# Nanobody mutants against a DUF4440 domain-containing protein

Target, a DUF4440 domain-containing protein from Chloroflexota: MDWVRFMNAGDVERLGSLFMPAAVWIPKDEPALEGWGAISGWFQRVFGSYQYQLSVSDPVVRFAGDWAVESARVLTIVAPLDGTESSTHNGAYTIIWRRRDDELWAIDRYIDDSG

Starting nanobody, numbered sequentially along the chain: QVQLQESGGGLVMTGGSLRLSCAVSGRTLNIRAMAWFRQAPGKEREFVSGMIWFAGYTYSADSVKDRFTISRDKTKNTVYLQMNSLKPEDTAVYYCAADEGEEVNSHFRLEDFDYWGQGTQVTVSS

Predicted starting complex, target first:
């Protein structure tokens, strides 16, 4: 799972290879982040302060032409780099994928939910 | 339409390793998942390891999850099964399969797979 692996590594550059330039990320309980510029800014800020560990379960992907919708359950452990207590979150997500001209798939929408 | 050809099977001693390859050809645009299944004599075909194609999500049966790894080479349209710490109970014909369905998940049910290779024999001796 490339996007999970890159999240867990804090690898903003490799995450960027998975997002459409005009992608929109709708975080849980936060304003939408429109475009890779805003999304990458968020990643830079949080990876500067936190280590993320995501575990995905029960993924389902449904395809319609050049579009795909992925839904799954996710367990997220957020560990502050300053050593203070980690937090654990159970949730769900929806990713709307789009097939690019090079036949690779990229994230068009990322939608977080509490489950 | 889609053709699958397994290779890399053979005879190996207990504790040994093998890498199976599955060459994928034809109209591959709509492949959604790839998996390895196996069938031992007198037994039903069973799931071994599988991959949701574009996302790279992988899953292996509990009996092999610490020993077998599925992978792919996107540039060669090839799927691999790395089999380590082989045991006599791993003896079977191994089949590569492809799912072109409009929905895929992490269960990799045998009936969901549309294309199958001819199989490659793996024999693990004591």
């Amino acid at each position: 799972m490339d996007w999970v692996r890159f999240m867990n590594a804090g690898d903003v550059e490799r995450l960027g290879s998975l997002f459409m330039p005009a992608a929109v990320w709708i975080p849980k309980d936060e304003p939408a982040l429109e475009g890779w510029g805003a999304i990458s800014g968020w990643f830079q800020r949080v990876f500067g302060s936190y280590q993320y560990q995501l575990s995905v379960s029960d993924p389902v992907v449904r395809f319609a032409g050049d579009w795909a919708v992925e839904s799954a359950r996710v367990l997220t452990i957020v560990a502050p780099l300053d050593g203070t207590e980690s937090s654990t979150h159970n949730g769900a997500y929806t990713i709307i994928w789009r097939r690019r001209d090079d036949e690779l798939w990229a994230i068009d929408r990322y939608i977080d939910d509490s489950g | 339409q889609v053709q699958l050809q397994e290779s890399g099977g053979g005879l190996v001693m207990t504790g040994g390793s093998l890498r199976l390859s599955c060459a994928v050809s034809g109209r591959t645009l709509n492949i959604r998942a790839m998996a390895w299944f196996r069938q031992a004599p007198g037994k039903e075909r069973e799931f071994v390891s599988g991959m949701i194609w574009f996302a790279g999500y992988t899953y292996s049966a509990d009996s092999v999850k610490d020993r077998f790894t599925i992978s792919r080479d996107k540039t060669k349209n090839t799927v691999y099964l790395q089999m380590n710490s082989l045991k006599p109970e791993d003896t079977a014909v191994y089949y590569c399969a492809a799912d072109e369905g409009e929905e895929v998940n992490s269960h990799f049910r045998l009936e969901d797979f549309d294309y199958w290779g001819q199989g490659t024999q793996v024999t693990v001796s004591s």

All structures and outcomes here were computed rather than measured, with each effect judged by comparing predicted interfaces.

## 1. Glu102→Trp

Glu102→Trp, in CDR3, left predicted binding essentially unchanged. The nanobody's Glu102 had formed a backbone-to-backbone hydrogen bond with Phe63, on a target strand. Tryptophan kept that bond and also rested against the target's Arg62. A main-chain bond needs no particular side chain, which may explain why so different a residue was tolerated. The added contact brought no clear benefit, and the starting design remained the parent sequence.

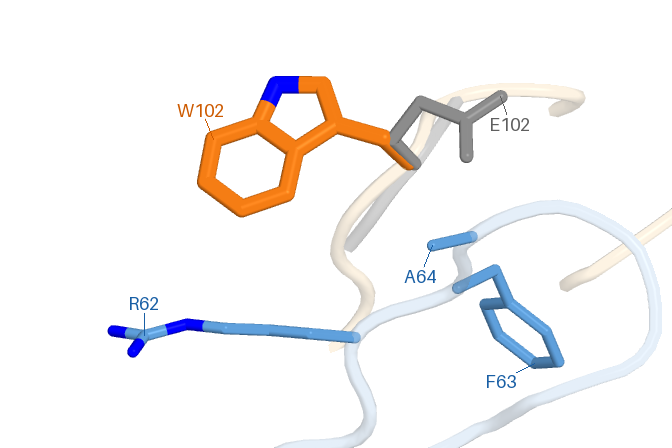
Glu102→Trp beside the target's Arg62, Phe63 and Ala64, with the old side chain in gray, the new one in orange and target residues in blue. The close-ups each come from a single predicted structure, whose polar contacts are dashed; a bond that most other predictions lack is treated as absent in the text.

## 2. Asn30→His/Tyr57→Val

The calculation strongly disfavored Asn30→His/Tyr57→Val. In the parent sequence, Asn30 of CDR1 only grazed the target's Arg99, while Tyr57 of CDR2 lay against the target's Met1, Val56 and Pro59. The mutant could not be placed reliably on the target, so its contacts were unknown. Valine may have been too short to cover the surface that tyrosine reached, but the two mutations could not be judged separately. Neither was kept.

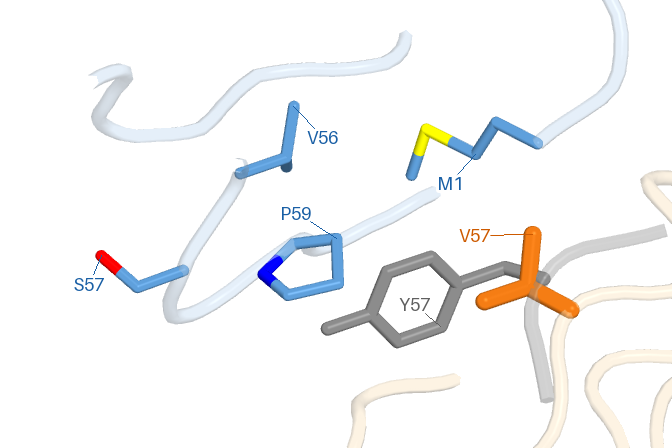
Tyr57→Val, shown with the target's Met1, Val56, Ser57 and Pro59.

## 3. Phe54→Tyr

Phe54→Tyr, in CDR2, was predicted to diminish binding. Phenylalanine had sat in a hydrophobic patch formed by the target's Val61, Phe63, Trp97 and Trp105, and of these tyrosine retained only Trp105. Burying a hydroxyl group is costly unless it finds a hydrogen-bond partner, so the longer, more polar side chain probably fitted this patch poorly. The parent sequence kept Phe54.

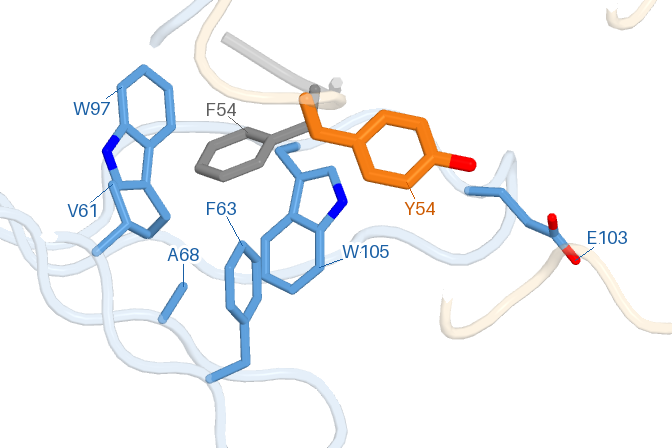
Phe54→Tyr among the target's Val61, Phe63, Ala68, Trp97, Glu103 and Trp105.

## 4. Ile52→Ser

With Ile52→Ser, also in CDR2, predicted binding diminished sharply. Isoleucine had made only glancing contact with the target's Pro59 and Val61, and the serine mutant yielded no dependable model of the complex. Such light contact did not account for so large a loss. One possibility was that a bulky nonpolar residue here supported the shape of the binding loops, which a small polar one could not do. The mutation was dropped.

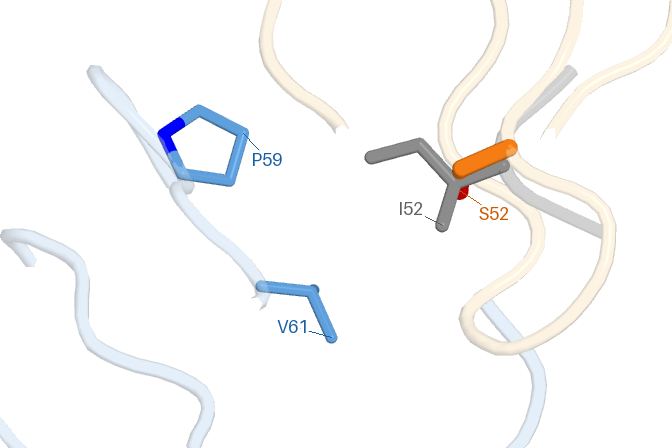
Ile52→Ser near the target's Pro59 and Val61.

## 5. Ala55→Ile

Ala55→Ile was predicted to boost binding greatly. Alanine at this CDR2 position had scarcely reached the target's Met1 and Asp2, whereas isoleucine nestled against Met1, Pro59, Val61 and Glu70. The larger, branched side chain appeared to fill a mostly nonpolar space that a methyl group had left open.

Other nanobody residues adjusted too. Phe54 reached the target's Ala68, and Ser106 hydrogen-bonded to the backbone of the target's Pro59 through both its main chain and its side chain. Arg32 was no longer close to the like-charged target Arg99, though Tyr57 lost touch with the target's Val56. This mutant became the parent sequence.

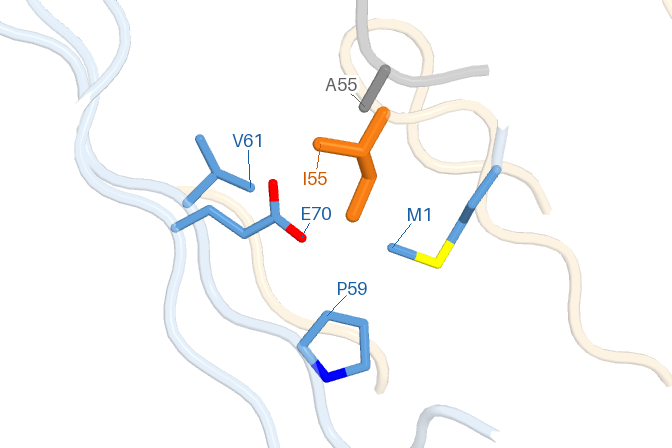
Ala55→Ile with the target's Met1, Pro59, Val61 and Glu70.

## 6. Glu102→Trp

Introduced into the parent sequence carrying Ile55, Glu102→Trp was disfavored by the calculation. As before, tryptophan preserved the backbone bond to the target's Phe63 and leaned on Arg62. This time, however, the nanobody's Val104 stopped packing against the target's Val61, and the Ser106 side chain lost its hydrogen bond to the target's Pro59. The large ring may have nudged the rest of CDR3 out of position. Glu102 stayed.

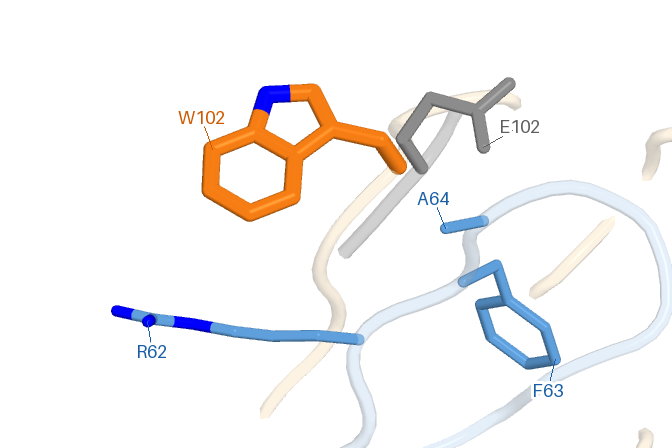
Glu102→Trp next to the target's Arg62, Phe63 and Ala64.

## 7. His107→Asn

His107→Asn, in CDR3, was roughly neutral in the calculation. Neither histidine nor asparagine made a lasting contact with the target, consistent with a position outside the interface where one polar residue could stand in for another. The parent sequence was left as it was.

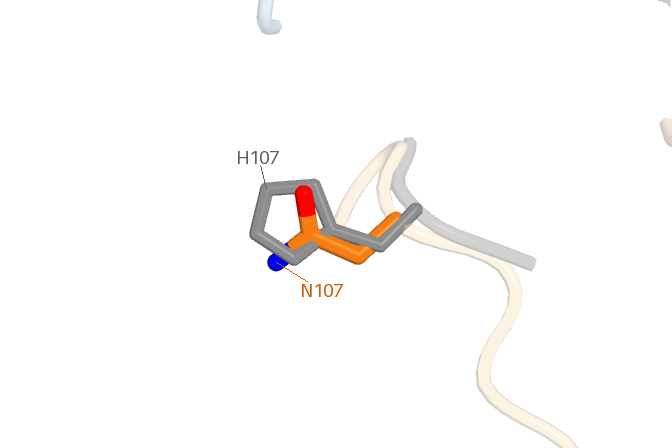
His107→Asn, with no target residue near enough to be drawn.

## 8. Ile55→Leu/Tyr57→Met

The double mutant Ile55→Leu/Tyr57→Met was predicted to bind about as well as the parent sequence. Like isoleucine, Leu55 touched the target's Met1, Pro59, Val61 and Glu70, and it added a backbone hydrogen bond with Met1. Met57 covered the target's Met1 and Pro59 as tyrosine had, suggesting that a long nonpolar chain could replace the ring in this combination.

Elsewhere in the nanobody, Gly56 lost its own backbone bond to the target's Met1, Ser106 lost its main-chain bond to Pro59, and Phe54 drew away from Ala68. Gains and losses seemed to balance, and the pair was not carried forward.

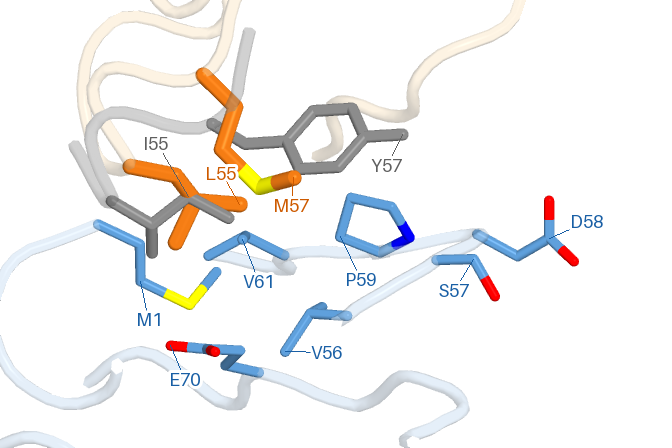
Ile55→Leu/Tyr57→Met along the target's Met1, Val56, Ser57, Asp58, Pro59, Val61 and Glu70.

## 9. Phe54→Leu

The calculation favored Phe54→Leu. Leucine stayed in contact with the target's Phe63, Trp97 and Trp105 but gave up the Val61 and Ala68 contacts that phenylalanine had made. The nanobody also lost the packing of Val104 on the target's Val61 and the side-chain bond from Ser106 to the target's Pro59.

These losses did not explain the improvement. Taken with the tyrosine mutant, the result suggested that the aromatic patch preferred a compact, wholly nonpolar side chain. Leu54 joined Ile55 in the parent sequence.

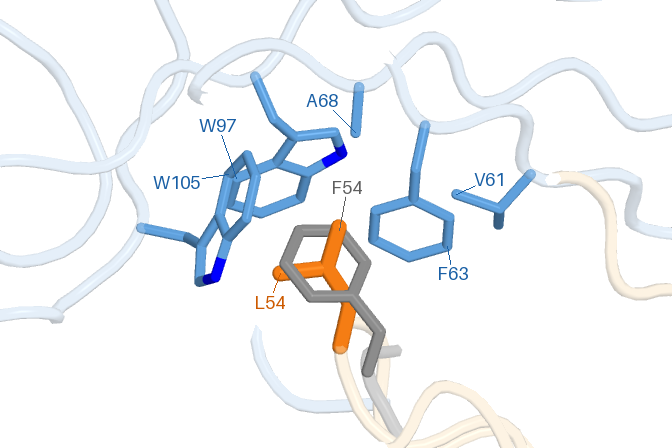
Phe54→Leu facing the target's Val61, Phe63, Ala68, Trp97 and Trp105.

## 10. Glu102→Trp

In the parent sequence with Leu54 and Ile55, Glu102→Trp made no appreciable difference to predicted binding. The backbone bond to the target's Phe63 persisted, and tryptophan again lay against Arg62. The Val104 and Ser106 contacts lost in mutant 6 were already absent from this parent sequence, perhaps leaving less to disturb. Tryptophan had helped in none of these backgrounds, and glutamate was retained.

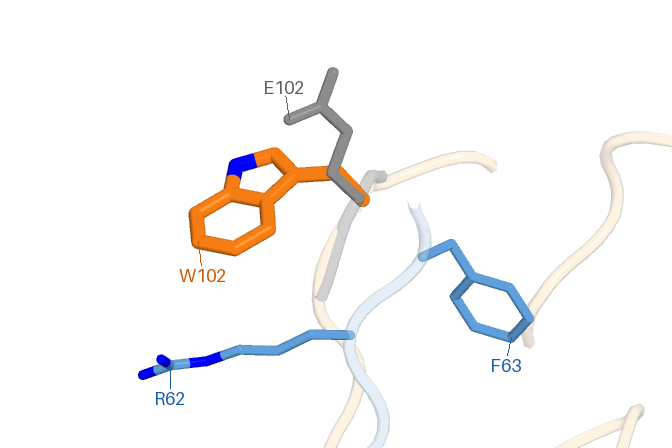
Glu102→Trp alongside the target's Arg62 and Phe63.

## 11. Ile55→Leu

Made on its own, Ile55→Leu was predicted to diminish binding severely. With Leu54 beside it, isoleucine had contacted the target's Met1, Pro59, Val61, Glu70 and Trp97, while leucine held only Val61 and Trp97. The nanobody's Tyr57 formed new hydrogen bonds with the target's Trp3 and Glu70, which evidently did not compensate.

Leucine branches one carbon farther from the backbone than isoleucine, so the two fill space differently. It had been tolerated alongside Phe54 and Met57 in mutant 8, so its fit probably depended on its neighbors. Ile55 was kept.

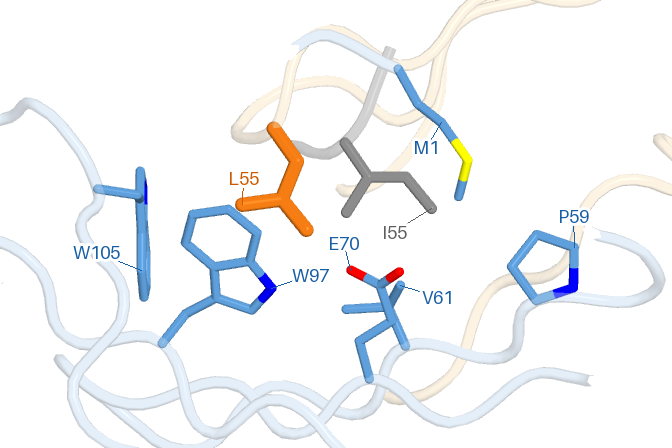
Ile55→Leu amid the target's Met1, Pro59, Val61, Glu70, Trp97 and Trp105.

## 12. Tyr57→Trp

Tyr57→Trp was neither favored nor disfavored by the calculation. Tryptophan maintained tyrosine's contacts with the target's Met1 and Pro59, extended to Val56 and hydrogen-bonded to that residue's backbone. The site seemed to accept various large side chains without rewarding extra contact. Tyr57 remained in the parent sequence.

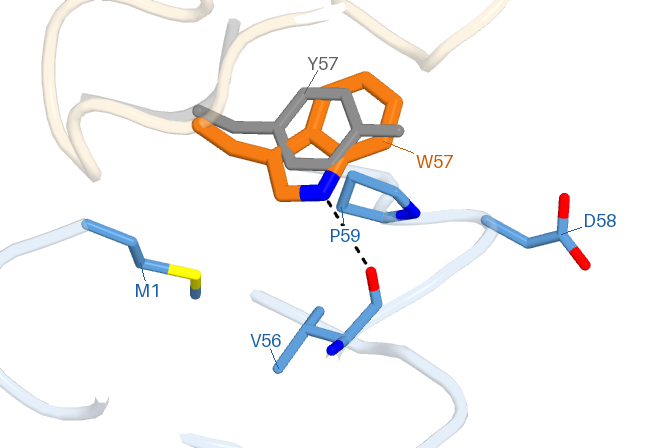
Tyr57→Trp with the target's Met1, Val56, Asp58 and Pro59.

## 13. Ile55→Arg

Ile55→Arg was heavily disfavored by the calculation. Isoleucine had been surrounded by the target's Met1, Pro59, Val61, Glu70 and Trp97, and with arginine no trustworthy binding arrangement emerged. Although Glu70 offered an opposite charge, the site was largely hydrophobic and probably could not accommodate a long, charged side chain. The mutant was set aside.

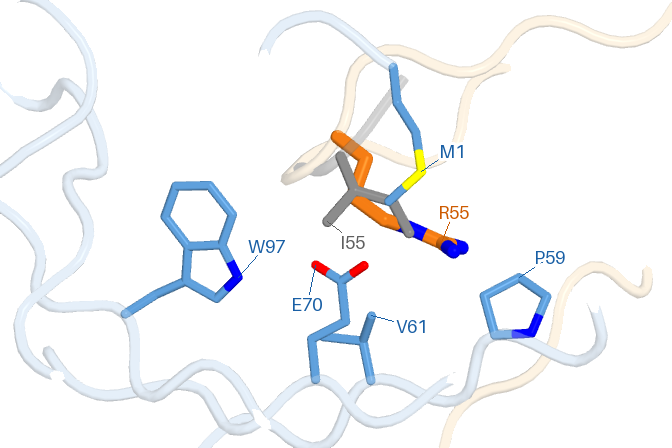
Ile55→Arg, shown with the target's Met1, Pro59, Val61, Glu70 and Trp97.

## 14. Leu29→Arg/Ile52→Leu

Together, Leu29→Arg/Ile52→Leu were predicted to boost binding. In this parent sequence, Leu29 of CDR1 only brushed the target's Arg99 and Glu103. Arginine formed salt bridges with the target's Asp66 and Glu103, and it also lay against the target's Arg99 despite their shared positive charge. Leu52 rested on the target's Pro59, as isoleucine had in the parent sequence.

The salt bridges offered a plausible explanation, with the acidic residues offsetting repulsion from Arg99, but neither mutation was tested alone. Both entered the parent sequence.

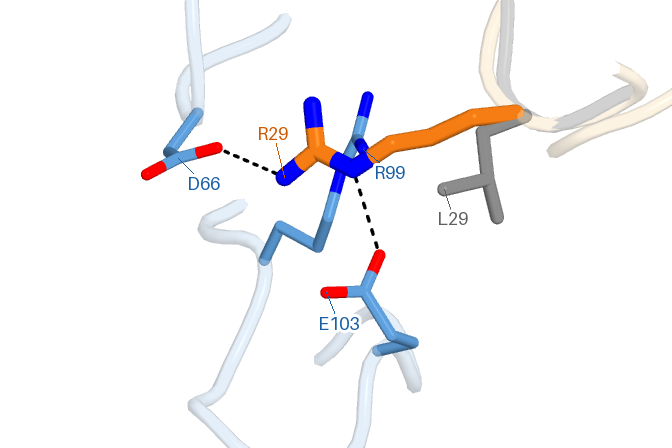
Leu29→Arg near the target's Asp66, Arg99 and Glu103.

## 15. Leu52→Val

A steep drop in predicted binding followed Leu52→Val. Leucine had pressed against the target's Pro59, whereas the shorter valine lost that contact and merely skimmed Val61. Since both serine and valine had fared poorly here, the position appeared to need the reach of leucine or isoleucine as well as nonpolar character. Leu52 was retained.

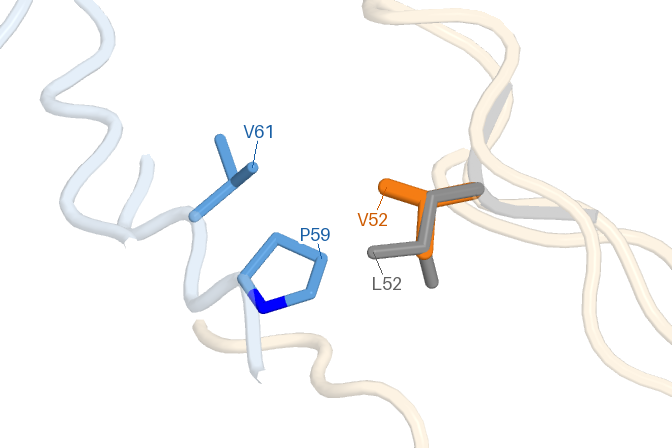
Leu52→Val beside the target's Pro59 and Val61.

## The resulting design

The best design overall was mutant 14, which carried Leu29→Arg/Ile52→Leu/Phe54→Leu/Ala55→Ile. Its interface was modelled with confidence, and it was predicted to bind far better than the starting nanobody.

Final sequence: QVQLQESGGGLVMTGGSLRLSCAVSGRTRNIRAMAWFRQAPGKEREFVSGMLWLIGYTYSADSVKDRFTISRDKTKNTVYLQMNSLKPEDTAVYYCAADEGEEVNSHFRLEDFDYWGQGTQVTVSS

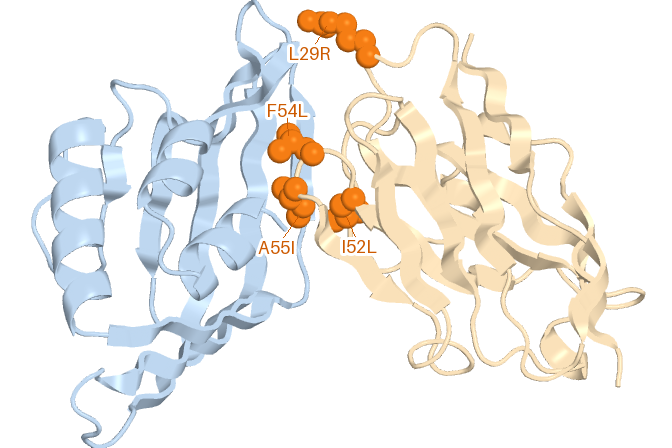
The whole final complex, with the target in pale blue, the nanobody in pale orange and the side chains that differ from the start as orange spheres.

## What the predictions favored against this target

The predictions favored well-fitted hydrophobic side chains in CDR2. Isoleucine was preferred at nanobody position 55, against the target's Met1, Pro59, Val61, Glu70 and Trp97, and leucine at 54, against its Phe63, Trp97 and Trp105. Position 52 suited leucine or isoleucine beside the target's Pro59. Position 57 accepted tyrosine or tryptophan over Met1 and Pro59, or methionine when paired with Leu55.

Polar contacts completed the modelled interface. In CDR3, Glu102 and Val104 bonded through their backbones to the target's Phe63 and Val61, and the nanobody's Glu103 formed a salt bridge with the target's Arg62. In CDR1, arginine at 29 paired with the target's Asp66 and Glu103, although it was favored only as tested, together with Leu52.

The calculations argued against serine or valine at nanobody position 52, tyrosine at 54, and His30 combined with Val57, while tryptophan at 102 offered no gain. At position 55 they disfavored alanine, arginine and, next to Leu54 and Tyr57, even leucine.